# A minibinder against prefoldin subunit beta

We begin with an 86-residue minibinder that lays its second strand alongside a strand of its target, prefoldin subunit beta. Its first helix rests on the target's strands, while its first strand reaches the target's helices.

Here is the target: MTDISDESREKVQQLQLIEQNLRSSLLQRQNLQTQLVEVESALGEIEKTDTAYKIIGNIMVALPKDQLKKELGEKQEFLSLRMQTLEKQEEKLRSRANQLQSEVLKDMEKQTPTKKEKIKTK

And here is our starting design: GSSPSSLAVLTVRAPPSSASVVRGFLRFVARYLGDEAESKIILVVSSDEPVSEDEVVERLLREFEKVFGPAVVERLRRAWEEERAR

Every structure and outcome we discuss is computed rather than measured.

Binder Ile41, Leu43 and Val45 make backbone hydrogen bonds along the target from Ile55 to Asp50. The binder's first helix covers target Tyr53, Ile55 and Met60. Each trial alters the current lead, the best design so far, and is compared with it.

## Trial 1: I41L and I42R

In the binder's second strand, Ile41 pairs with the backbone of target Ile55, and Ile42 touches target Leu63 and Glu71. The predicted consequence of I41L and I42R for complex formation is a large loss. No reliable pose emerges. Both changes remove beta-branched side chains, which favor strands, so either could be responsible.

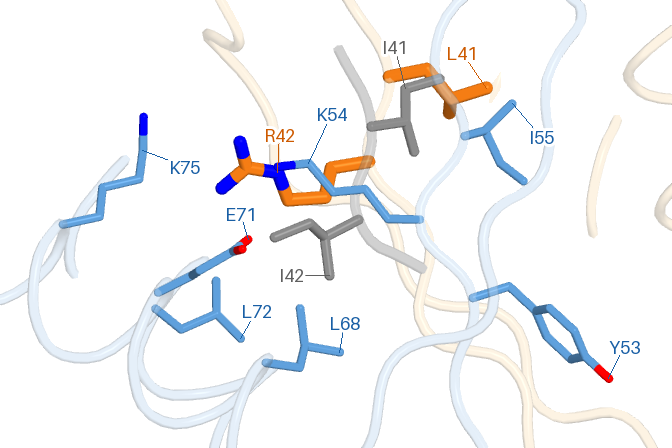
I41L and I42R, with old side chains gray, new ones orange and target residues blue, including Ile55 and Glu71. In every panel, a dashed line is a polar contact in that particular model; the text counts only contacts that most of the models share.

## Trial 2: R13A and I42R

Now I42R comes with R13A, which removes a first-strand positive charge near target Lys48. With these applied, predicted binding is sharply reduced, and the binder cannot be placed with confidence. Easing charge repulsion ought to help, so suspicion falls on the recurring I42R, though it is never tested alone.

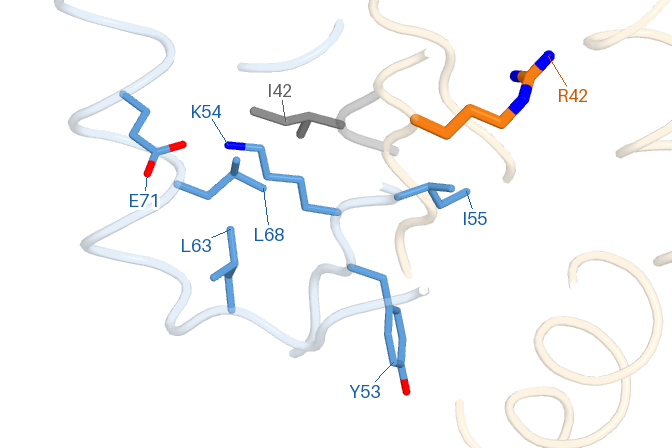
I42R beside target Lys54, Leu63, Leu68 and Glu71.

## Trial 3: V9W and A30N

Binder Val9 sits against Val39 and Leu72 on the target's helices, and binder Ala30, in the first helix, touches target Asn58. We try V9W with A30N. The computed verdict is a large loss, with no dependable pose. Tryptophan may crowd the site, or asparagine may weaken the helix.

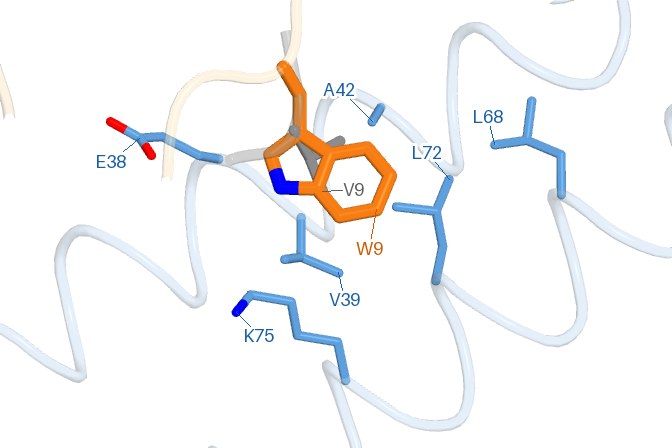
V9W among target Val39, Ala42, Leu68 and Leu72.

## Trial 4: I42Y and V45I

I42Y replaces the binder's contact with target Leu63 and Glu71, while V45I enlarges a strand residue touching target Tyr53. Predicted affinity turns out lower. The new tyrosine hydrogen-bonds to target Glu71, but the new isoleucine keeps only its backbone bonds, and binder Leu7, Val9 and Val44 each lose a contact. Added bulk may disturb the wider fit.

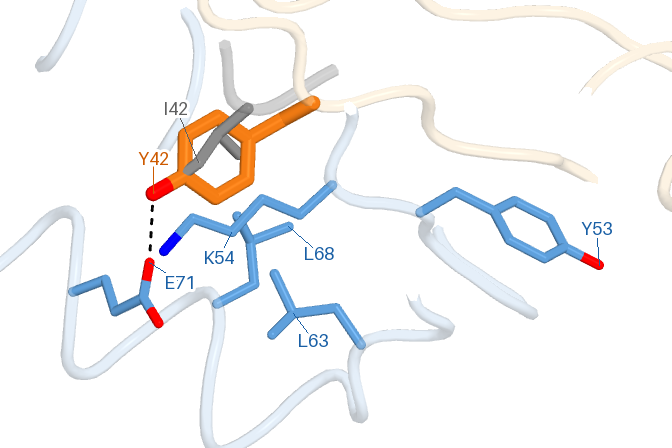
I42Y with target Lys54, Leu63, Leu68 and Glu71.

## Trial 5: R23E and K40I

Binder Arg23, in the first helix, lies against target Tyr53, and Lys40, in the binder's second strand, against target Ile56. Taken together, R23E and K40I are predicted to favor binding, and both carry forward into the current lead.

Binder Glu23 hydrogen-bonds to target Tyr53, and the strand pairing slides by one residue. Binder Ile40 takes over the backbone bond to target Ile55, while binder Ile41 meets target Lys54 and Leu63. Isoleucine's preference for strands may encourage this shift, though we cannot divide the credit. Notice that binder positions 42 and 43 now have different neighbors.

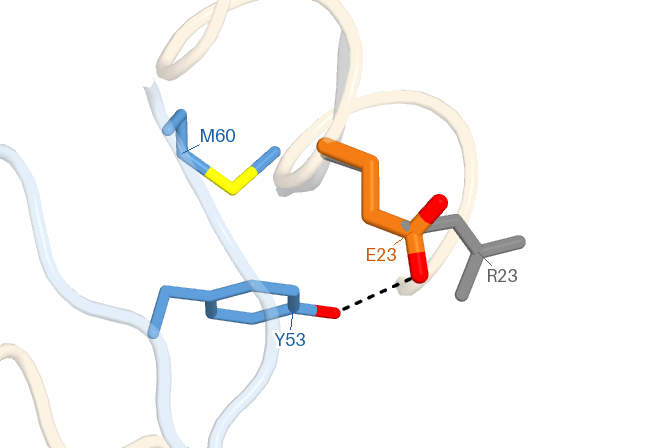
R23E near target Tyr53 and Met60.

## Trial 6: R27M and I42W

Binder Arg27 reaches from the helix to target Met60. Binder Ile42 now touches target Ile55 and pairs with the backbone of target Tyr53. The modelled consequence of R27M and I42W is a large loss. Methionine preserves the helix contact, but tryptophan keeps only the backbone bond, and binder Val22 and Ser46 lose contacts. The big ring probably fits poorly.

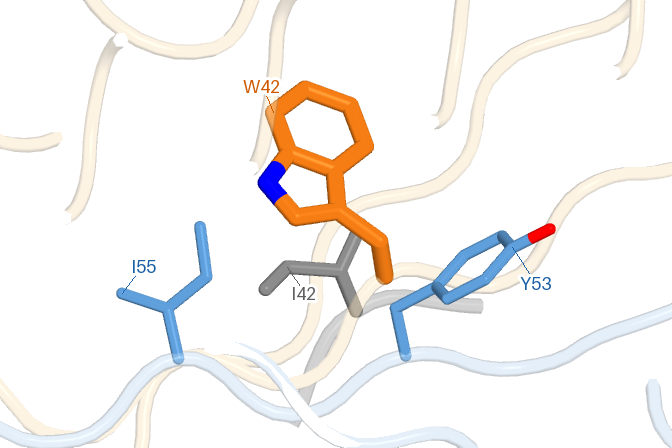
I42W beside target Tyr53 and Ile55.

## Trial 7: E23Q and L26A

In the binder's helix, Glu23 hydrogen-bonds to target Tyr53, and Leu26 spans target Tyr53, Ile55 and Met60. With E23Q and L26A applied, binding is expected to hold about steady, so we keep the current lead. Glutamine touches target Tyr53 and Met60 without that bond, and alanine reaches only the latter. The contacts don't explain why losing this packing costs so little.

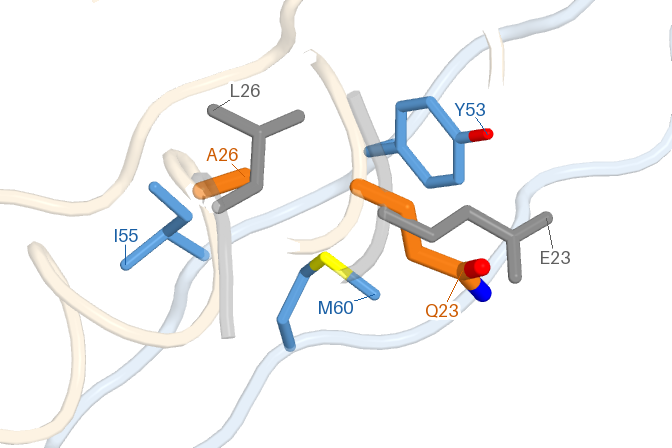
E23Q and L26A with target Tyr53, Ile55 and Met60.

## Trial 8: L7F and E23V

L7F alters a binder loop residue held against target Lys75 by packing and a backbone hydrogen bond, and E23V replaces the partner of target Tyr53. The computed verdict is neutral, and neither is kept. Both hydrogen bonds disappear, yet phenylalanine still touches target Lys75, and valine meets target Tyr53 and Met60. Those bonds seem replaceable.

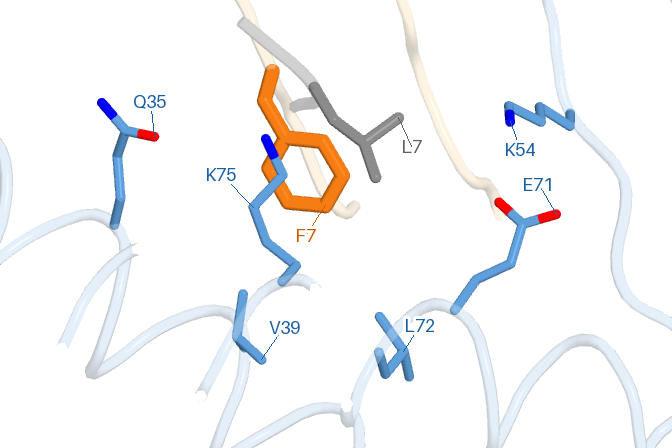
L7F near target Val39, Leu72 and Lys75.

## Trial 9: A30V and L43K

Binder Ala30 nestles against target Ile55, Asn58 and Ile59, and binder Leu43 against target Ala42, Thr49 and Leu68. Following A30V and L43K, predicted affinity is far lower, and no trustworthy pose remains. Burying lysine's charge in a mostly nonpolar pocket is a likely cost, though valine could also crowd its site.

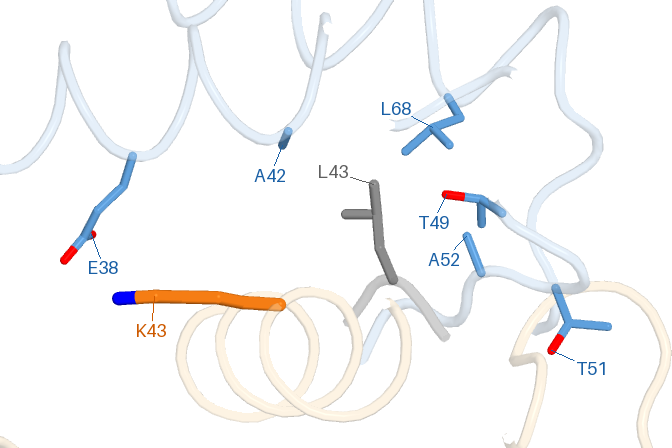
L43K, overlaid on the earlier pose, with target Ala42, Thr49 and Leu68.

## Trial 10: P16L and I42E

P16L changes a binder helix residue that grazes target Asp50, and I42E puts a carboxylate where isoleucine meets target Ile55. Together, they are predicted to disfavor binding strongly. We have no settled pose to inspect, but a charge would plausibly suit that hydrophobic neighbor poorly.

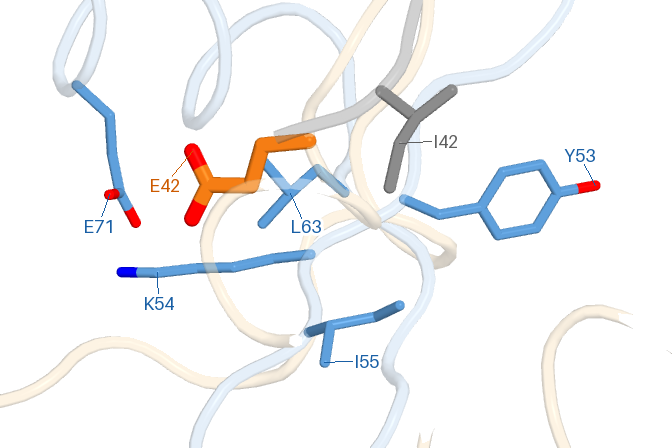
I42E, overlaid on the earlier pose, with target Tyr53, Lys54 and Ile55.

## Trial 11: R31E and I42N

Binder Arg31, in the helix, only brushes target Asn58. We pair R31E with I42N, an uncharged replacement beside target Ile55. The predicted consequence is a large loss, without a convincing pose. Asparagine is polar and a poor strand former, so the difficulty at position 42 may go beyond charge.

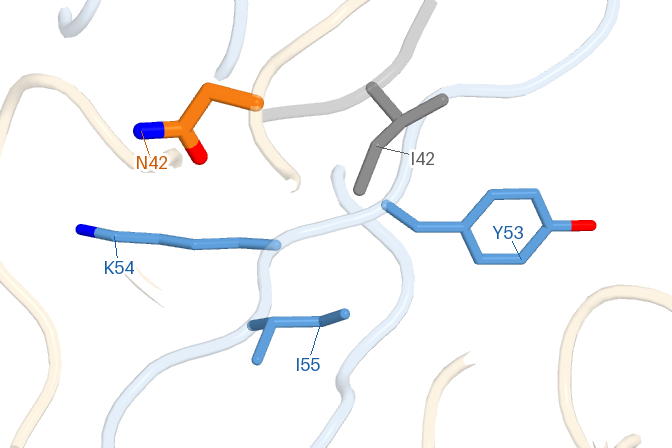
I42N, overlaid on the earlier pose, beside target Tyr53, Lys54 and Ile55.

## Trial 12: R27L and I42V

R27L and I42V alter the binder's contacts with target Met60 and Ile55, respectively. With both applied, modelled binding is roughly maintained, and the current lead stays. Leucine still touches target Met60, and valine keeps the backbone bond to target Tyr53 while losing target Ile55. A compact, nonpolar, beta-branched shape may therefore matter more than that particular contact.

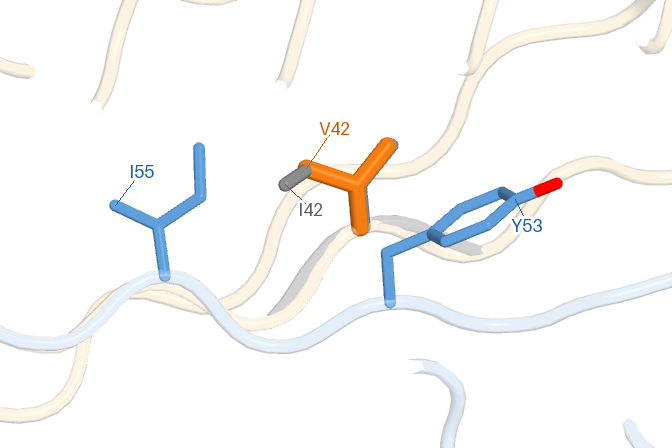
I42V next to target Tyr53 and Ile55.

## Trial 13: L7A and L43R

L7A shortens the binder's loop contact with target Lys75, and L43R replaces the leucine among target Ala42, Thr49 and Leu68. The computed verdict is a large loss, leaving the pose uncertain. As with lysine, a long charged side chain at position 43 is the likelier cause.

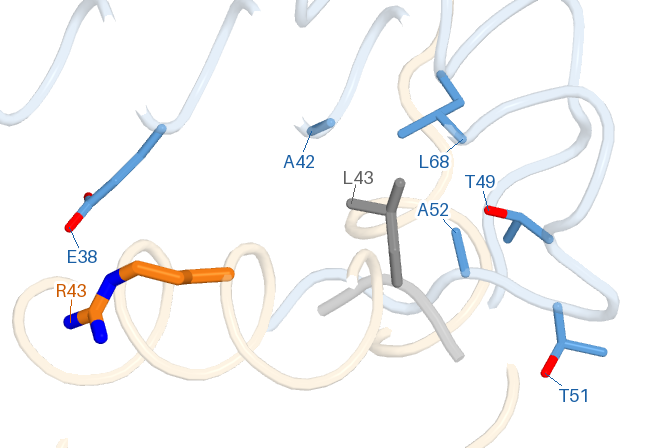
L43R, overlaid on the earlier pose, among target Ala42, Thr49 and Leu68.

## Trial 14: P4L and T11M

Binder Pro4, in the opening loop, has no lasting contact, and Thr11, in the binder's first strand, hardly reaches target Ala42. Following P4L and T11M, predicted affinity turns out higher, and both join the current lead.

Binder Leu4 lies against target Glu74, Lys75 and Phe78, with a backbone hydrogen bond to that lysine. Binder Met11 stretches across target Ser41, Ala42 and Glu45. Longer nonpolar side chains seem to extend the interface along both target helices, where even charged residues offer carbon chains to rest on. Either change, or both, could supply the gain.

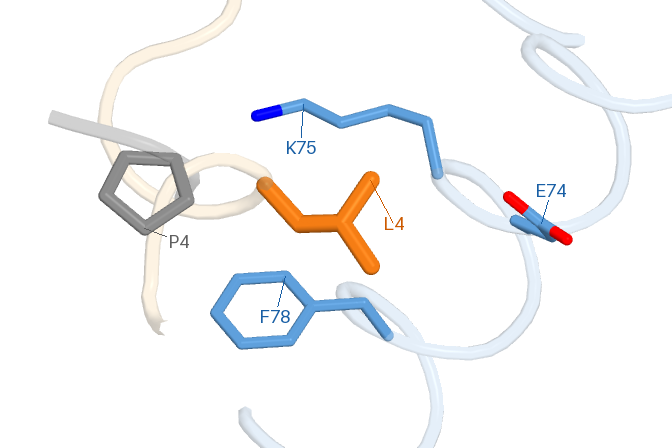
P4L with target Glu74, Lys75 and Phe78.

## Trial 15: A37V and L43S

Binder Ala37, in a loop, skims target Ile55 and Gly57, while binder Leu43 occupies the pocket by target Leu68. As a pair, A37V and L43S are predicted to disfavor binding heavily, and no clear pose emerges. Serine is small and uncharged, which suggests the pocket needs nonpolar bulk, although A37V may contribute.

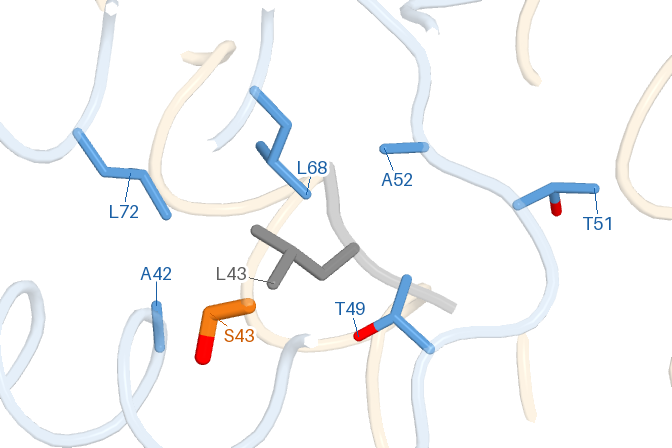
L43S, overlaid on the earlier pose, near target Ala42, Thr49 and Leu68.

## Trial 16: S5E and A19L

Binder Ser5 touches target Phe78 from the loop, and binder Ala19 just reaches target Tyr53 from the helix. S5E and A19L make essentially no predicted difference, and neither is kept. Glutamate retains the contact and adds a backbone bond to target Lys75, while leucine remains peripheral, perhaps burying too little to matter.

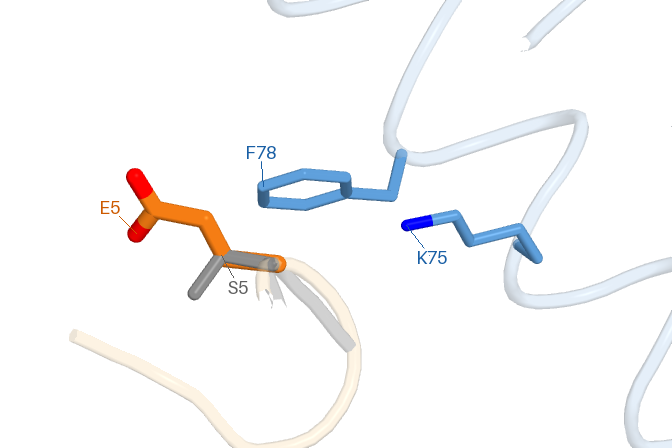
S5E beside target Lys75 and Phe78.

## The design with P4L, T11M, R23E and K40I

The overall best comes from trial 14 and is predicted to bind far better than the start, with a confidently modelled interface.

Its sequence is: GSSLSSLAVLMVRAPPSSASVVEGFLRFVARYLGDEAESIIILVVSSDEPVSEDEVVERLLREFEKVFGPAVVERLRRAWEEERAR

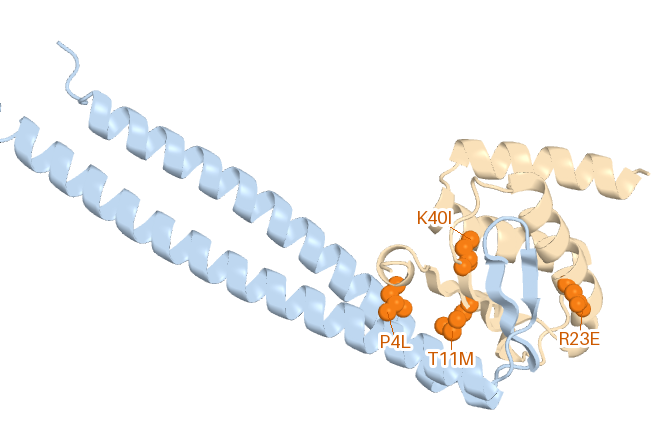
The whole complex, with the target pale blue, the binder pale orange and the changed side chains as orange spheres.

So what does this target want? The predictions favor a binder strand paired along target Lys48 to Ile55 through binder positions 40, 42, 44 and 46. They favor isoleucine or valine at binder position 42, and leucine at 43, facing target Ala42, Thr49 and Leu68.

Around that core, they favor nonpolar reach onto the target's helices from binder Leu4, Val9 and Met11, and a helix covering target Tyr53 and Met60. Binder Glu23 and Ile40 help as a pair, though helix positions 23, 26 and 27 tolerate substitution.

They disfavor charged, polar or aromatic side chains at binder position 42, and charged or small polar ones at 43. Enlarging binder Val9 or Ala30 also looks risky. Because the changes always come in pairs, these preferences are inferences, firmest where several trials agree.